# Side-chain replacements in a minibinder against a Hoeflea acyl dehydratase

## The starting design

The starting design is an 80-residue minibinder that lies along an exposed strand of its target, an acyl dehydratase from Hoeflea. Every structure and binding outcome described here is a computational prediction, not a measurement.

Target sequence: MKIELSATWTPSQQEFDLFARISGDDNPIHVDPDFSARTAFGRTVSHGMLIYTKLWGLLIASHPEIRQMGQTMMFPNPCYTGEPVELTVSGECPGTLSVRAARTADGAELLVGETEVA

Starting binder sequence: RLYLTAVSWRIEPDGDDSRIDVNAVGRSDDGSGRILRYRVTVYVPKTKRIVPIVPTFVPGDLLRVIVFTDDEVIIFEFPN

A model of the two together, with the target as the first chain:
């Protein structure tokens, strides 16, 4: 089965705060604007795992029966609130799906990875 | 506090369980900037559905890994 999915997501601070509460990962770089203003980023950034959950949400909405066998990913660039992100999932099931999140304005990759599915 | 992010994992059958091997990375908070790498293995009964799995490392005195499944949240704790 060939899979080709895309969607646009505009990250919000409310989502960063909610993910921190649910997951317990409260690193101030995600939830504290004053702390983050003092970092090289200058503002809060998304958890990498939040971006991953958006990609899986896109996949499961269309293909709720899919099972994950493995995942690899990296986070090349920071994900900022208010800056739209293109989410893409493509490949073969059973097999390997490429997952990608990229900032719409400049194409900067925020998550690149692969998920092995059955 | 130790902040880790999962970057890869595999899910394989192991008897009556699904074995989940998770690799995570983080940066030491002691001023050295040293990259930390962790690998943990957790076991979830085959009767639980792991779709999607969301391995999340929780900062604190204990290393805690939370596995979100479609019908429950499973928490694993390790000495740190």

The binder's first strand pairs with the target through backbone hydrogen bonds, from V7, W9 and I11 to target M73, Q71 and M69, respectively. Its fourth strand crosses the target's helices, with V54 against target M49, Y52 and T53, while its fifth reaches target I22 and S23. Each mutant is built on the best design so far and compared with it.

## Y3L + A6V + V54L

Binder Y3 rests on target N27 and P28, A6 grazes target M49, M73 and F75, and V54 sits against the helix bearing M49. Predicted binding is far weaker, and the mutant has no reliable placement. Larger side chains at 6 and 54 may crowd the interface, but their effect cannot be separated from the loss of the tyrosine.

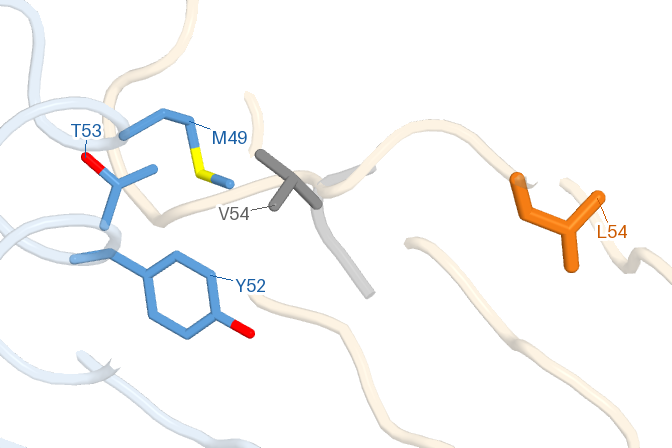
V54L overlaid on the earlier pose near target M49, Y52 and T53, with the old side chain gray, the new one orange and target residues blue. In every panel, a dashed line is a polar contact in that particular model; the text follows the consensus of the predictions, so the two can differ.

## S8L

Binder S8 lies against target T72 in the paired strands. This single replacement ranks far worse, leaving the binding mode uncertain. Leucine may be too bulky or too nonpolar here, although no dependable contacts are available to confirm it.

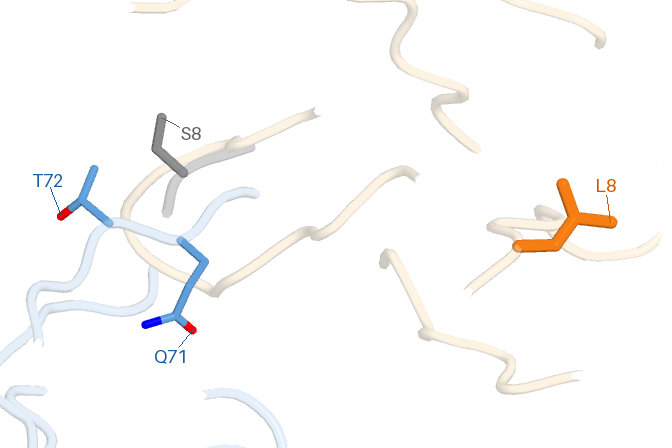
S8L overlaid on the earlier pose beside target Q71 and T72.

## V7D + T56R + P59H

Binder V7 pairs with target M73, T56 touches target S23, and P59 skims the target's G24–D26 loop. The mutant comes out behind in the prediction. D7 keeps the backbone bond, but the binder moves, R56 only brushes target D25, H59 finds no stable partner, and binder I53 and V54 lose target Y52. A carboxylate beside methionine is one plausible cost.

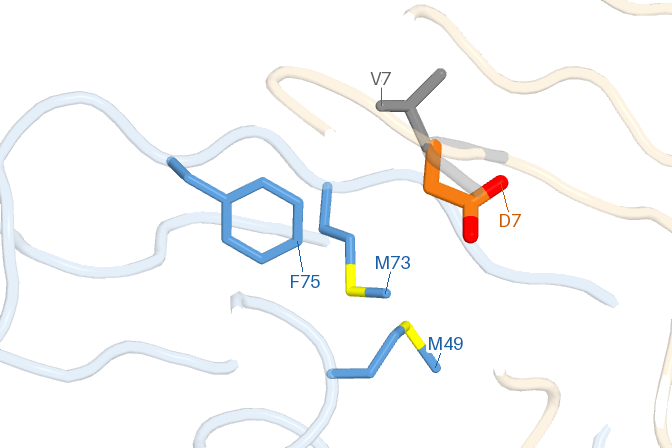
V7D with target M49, M73 and F75.

## V7R + S8N + I11Q

Binder V7 and S8 meet target M73 and T72, while I11 covers target Q68 and M69. The mutant is expected to be a much weaker binder. N8 and Q11 make new hydrogen bonds to the target backbone, but the binder is displaced, and R7 lies among target M49, M73 and F75 without the former backbone bond. The added bonds probably cannot repay disrupted pairing and a charge in nonpolar surroundings.

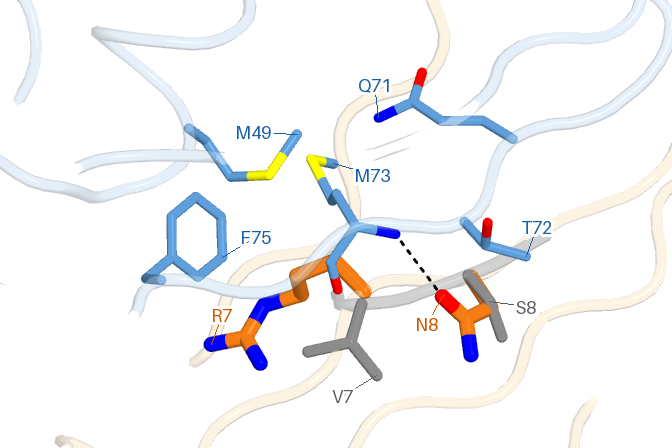
V7R + S8N with target M49, Q71, T72, M73 and F75.

## V7I + W9L + P59T

Binder V7 bonds to the backbone of target M73, and P59 is peripheral. W9 contacts target M49, Y52, Q71 and M73 and hydrogen-bonds to Q68. The mutant ranks far better and becomes the best design so far.

I7 adds side-chain contact with target M73, as suits a larger, strand-favoring hydrophobic residue. L9 keeps the backbone pairing but touches only target G70 and Q71, and T59 scarcely reaches target D26. The binder's N-terminus also engages, with R1 forming a salt bridge to target D26 and L2 hydrogen-bonding to target N27. No one replacement can be credited from this comparison, and all three are carried forward.

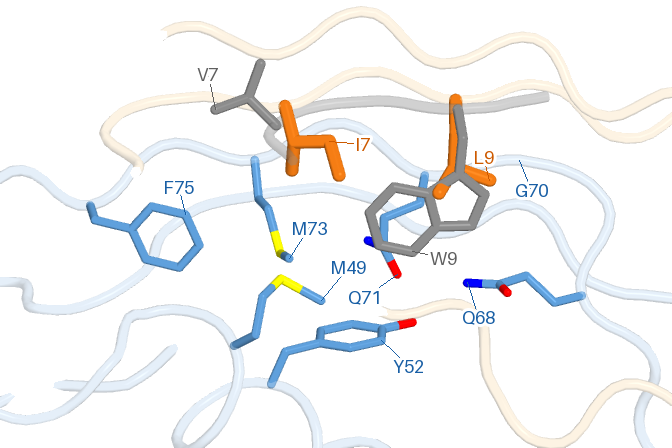
W9L + V7I with target M49, Y52, Q68, Q71, M73 and F75.

## Y3F + P55V + T56E

Binder Y3 now rests on target I29 and F41, P55 on target M49, and T56 hydrogen-bonds to target D25. The prediction puts this mutant far behind, without a trustworthy pose. Glutamate could be repelled by D25, though losing the tyrosine hydroxyl or the proline's rigidity may also matter.

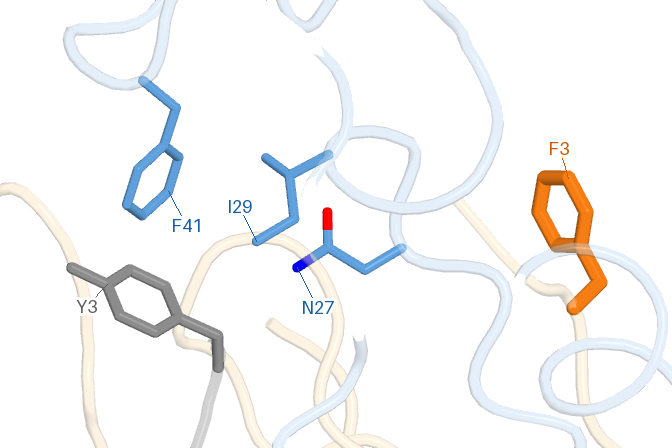
Y3F overlaid on the earlier pose near target N27, I29 and F41.

## I11L

Binder I11 contacts target Q68 and M69. With leucine, predicted binding is about the same, and isoleucine stays. L11 retains both the backbone bond and the contact with M69, suggesting that either branching pattern serves.

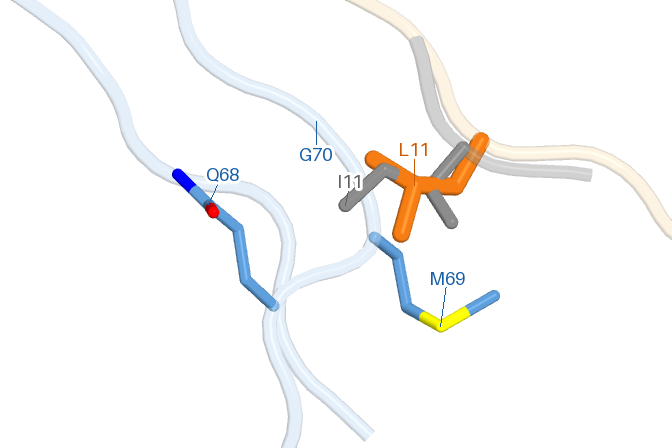
I11L with target Q68, M69 and G70.

## R1M

Binder R1 forms a salt bridge with target D26 and leans on target N27. The mutant ranks about level and is not adopted. M1 keeps only the N27 contact, so the salt bridge appears to add little, as is common for ion pairs at a flexible chain end.

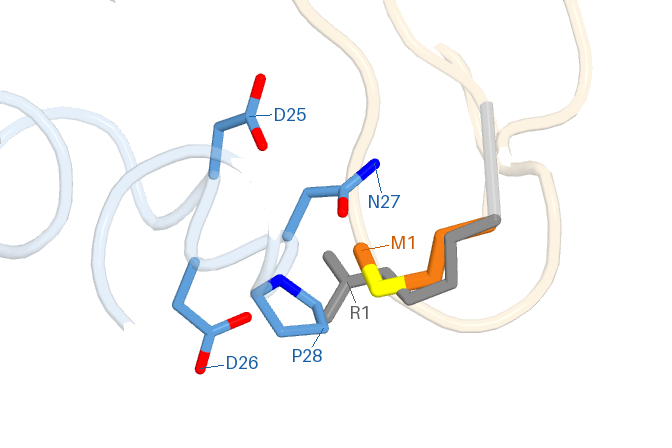
R1M beside the target loop from D25 to P28.

## I7T + R10K + R49G

Binder I7 lies on target M73, R10 grazes target M69, G70 and E116, and R49 hydrogen-bonds to the backbone of target P64. Predicted binding is much weaker. T7 keeps the strand pairing but loses the side-chain contact, K10 stays marginal, and G49 gives up the P64 bond. The binder also repositions, and its R1 and L2 leave target N27. Reduced hydrophobic contact and a looser loop could both contribute.

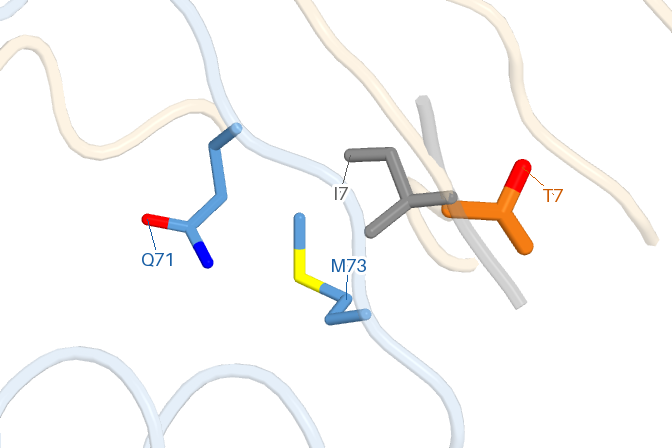
I7T with target Q71 and M73.

## L4F

Binder L4 sits against target M49 and F75. The phenylalanine mutant ranks worse. F4 has the same partners, but binder L9 loses target G70, and T56 trades packing against target D25 for S23. The larger ring may nudge the interface away from its preferred fit.

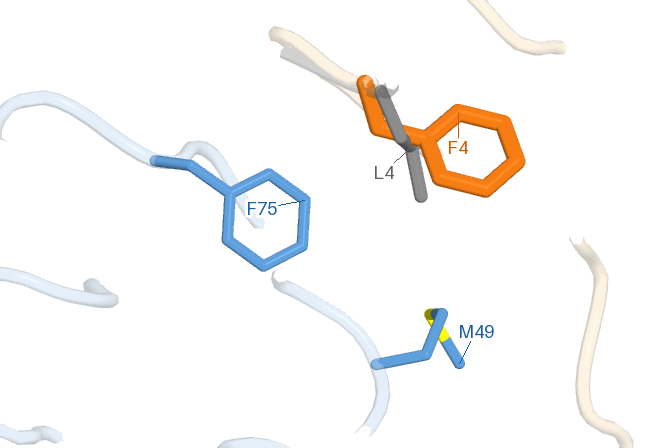
L4F with target M49 and F75.

## P55A + T56V + F68Y

Binder P55 touches target M49, T56 bonds to target D25, and F68 is only just within reach of target I22. The predicted outcome is essentially unchanged, and none is kept. A55 largely withdraws from M49, Y68 remains marginal, and V56 lies against target F19, S23 and D25. Nonpolar contact from valine, which resembles threonine in shape, may offset the lost hydrogen bond.

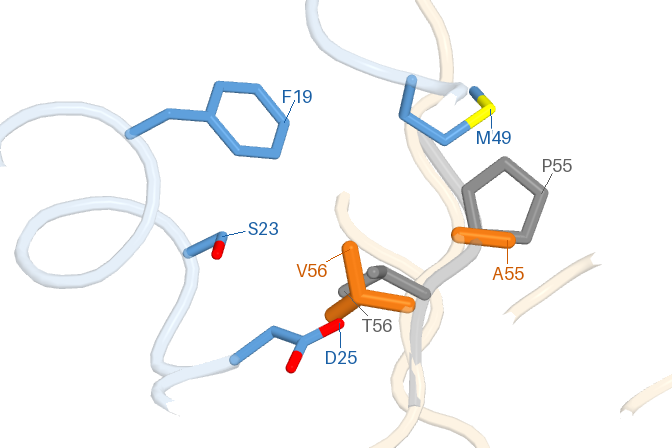
T56V + P55A with target F19, S23, D25 and M49.

## T5Y + I53G + T56K

Binder T5 pairs with the backbone of target F75, I53 brushes target M49 and Q68, and T56 bonds to target D25. The mutant comes out far behind in the prediction. Y5 preserves the pairing, G53 hydrogen-bonds to target Y52 and Q68, and K56 turns to target F19 and T53. Meanwhile, binder L2 loses its bond to target N27, and I11 its packing against target M69. Glycine may loosen the fourth strand, and lysine may be too long for its site.

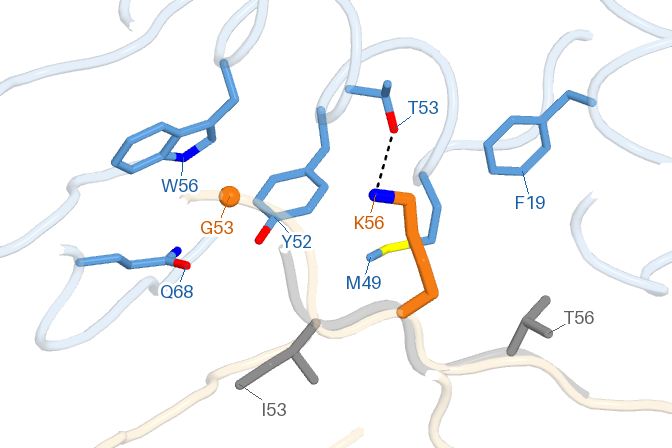
T56K + I53G with target F19, M49, Y52, T53 and Q68, the earlier binder overlaid on the new pose.

## R1L + Y3L + R10L

Binder R1 meets target D26 and N27, Y3 meets target I29 and F41, and R10 has only glancing contacts. A far weaker binder is expected, and its position is unresolved. Since R1M is tolerated, suspicion falls more on losing the tyrosine ring or the charge at 10, although neither is isolated.

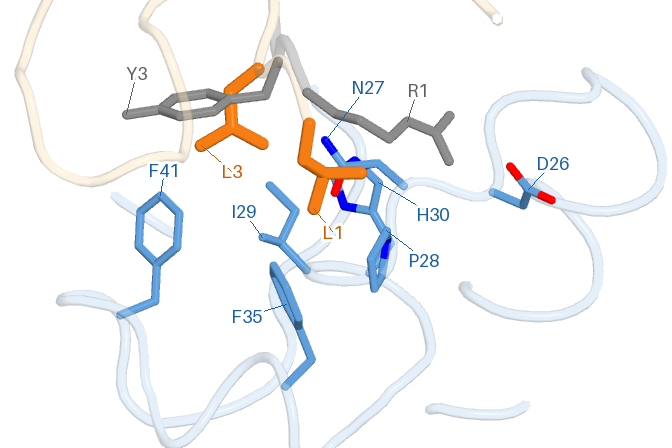
R1L + Y3L overlaid on the earlier pose near target D26, N27, I29, F35 and F41.

## T5L + I53N + V58Y

Binder T5 pairs with target F75, I53 lightly touches target M49 and Q68, and V58 rests on target G24. This combination ranks far worse. L5 keeps the pairing, N53 makes little contact, and Y58 lies on target D25. Binder T56 and R64 lose their hydrogen bonds to target D25 and S23, perhaps because tyrosine pries the binder from this loop. All three replacements also remove β-branching, which may destabilize the strands.

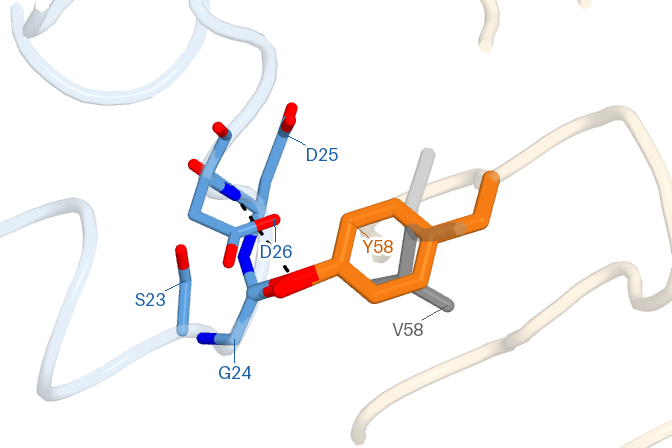
V58Y beside the target stretch from S23 to D26.

## L9W

Binder L9 touches target G70 and Q71. Returning to tryptophan gives stronger predicted binding, and this mutant becomes the best design so far. W9 reaches target M49, Y52, Q68, Q71 and M73 and hydrogen-bonds to Q68, while binder I7 gains target F75. The indole apparently fills a space between helix and strand that leucine cannot span. The earlier gain therefore probably comes from V7I, P59T or both, in spite of W9L.

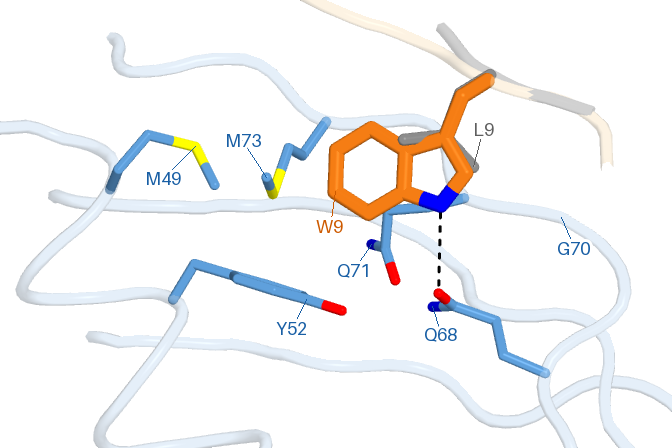
L9W with target M49, Y52, Q68, Q71 and M73.

## T5I

Binder T5 hydrogen-bonds through its backbone to target F75. The mutant ranks neither better nor worse, so threonine remains. I5 makes the same bond, which needs no side-chain hydroxyl, and both residues are β-branched and well suited to a strand.

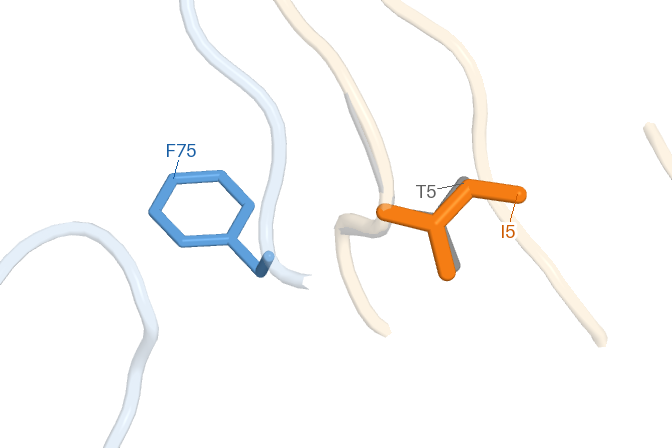
T5I beside target F75.

## I11A

Binder I11 covers target Q68 and M69. With alanine, predicted binding is weaker. A11 keeps the backbone bond but loses the side-chain contacts, and binder W9 slips from target M49 and Y52 toward M69 and G70. Given that leucine is tolerated, bulk at 11 seems to help hold the tryptophan in place.

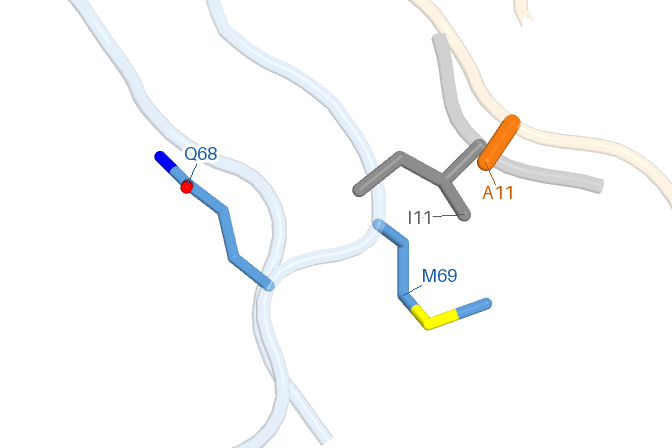
I11A with target Q68 and M69.

## What the predictions favor

The best design overall carries V7I + P59T, with W9 restored. It ranks far better than the starting design, and its interface is predicted with confidence.

Final binder sequence: RLYLTAISWRIEPDGDDSRIDVNAVGRSDDGSGRILRYRVTVYVPKTKRIVPIVPTFVTGDLLRVIVFTDDEVIIFEFPN

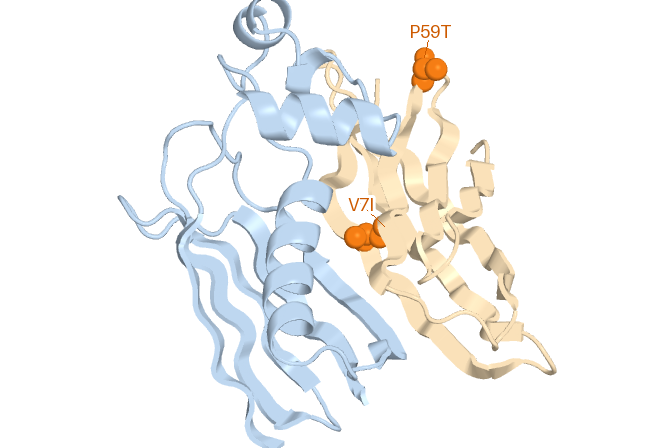
The final complex, with the target pale blue, the binder pale orange and the side chains that differ from the start as orange spheres.

The predictions favor a binder strand paired with target M69, Q71, M73 and F75 through binder positions 11, 9, 7 and 5. Single replacements support tryptophan at 9, between the target's helix and strand, isoleucine or leucine at 11, leucine over phenylalanine at 4, and serine over leucine at 8. Position 5 accepts threonine or isoleucine, and the charge at 1 appears dispensable.

Combined replacements give less certain guidance. They point to a branched hydrophobic residue at 7, against target M73 and F75, and to keeping tyrosine at 3, against target I29 and F41. Along the fourth strand, they favor retaining isoleucine at 53 and compact side chains at 54, 56 and 58. The features to avoid are polar or charged residues at 7, charges at 56, extra bulk at 4 and 8, and trimming 9 or 11. Against this target, new hydrogen bonds appear to be poor compensation for disturbing the strand pairing and its hydrophobic contacts.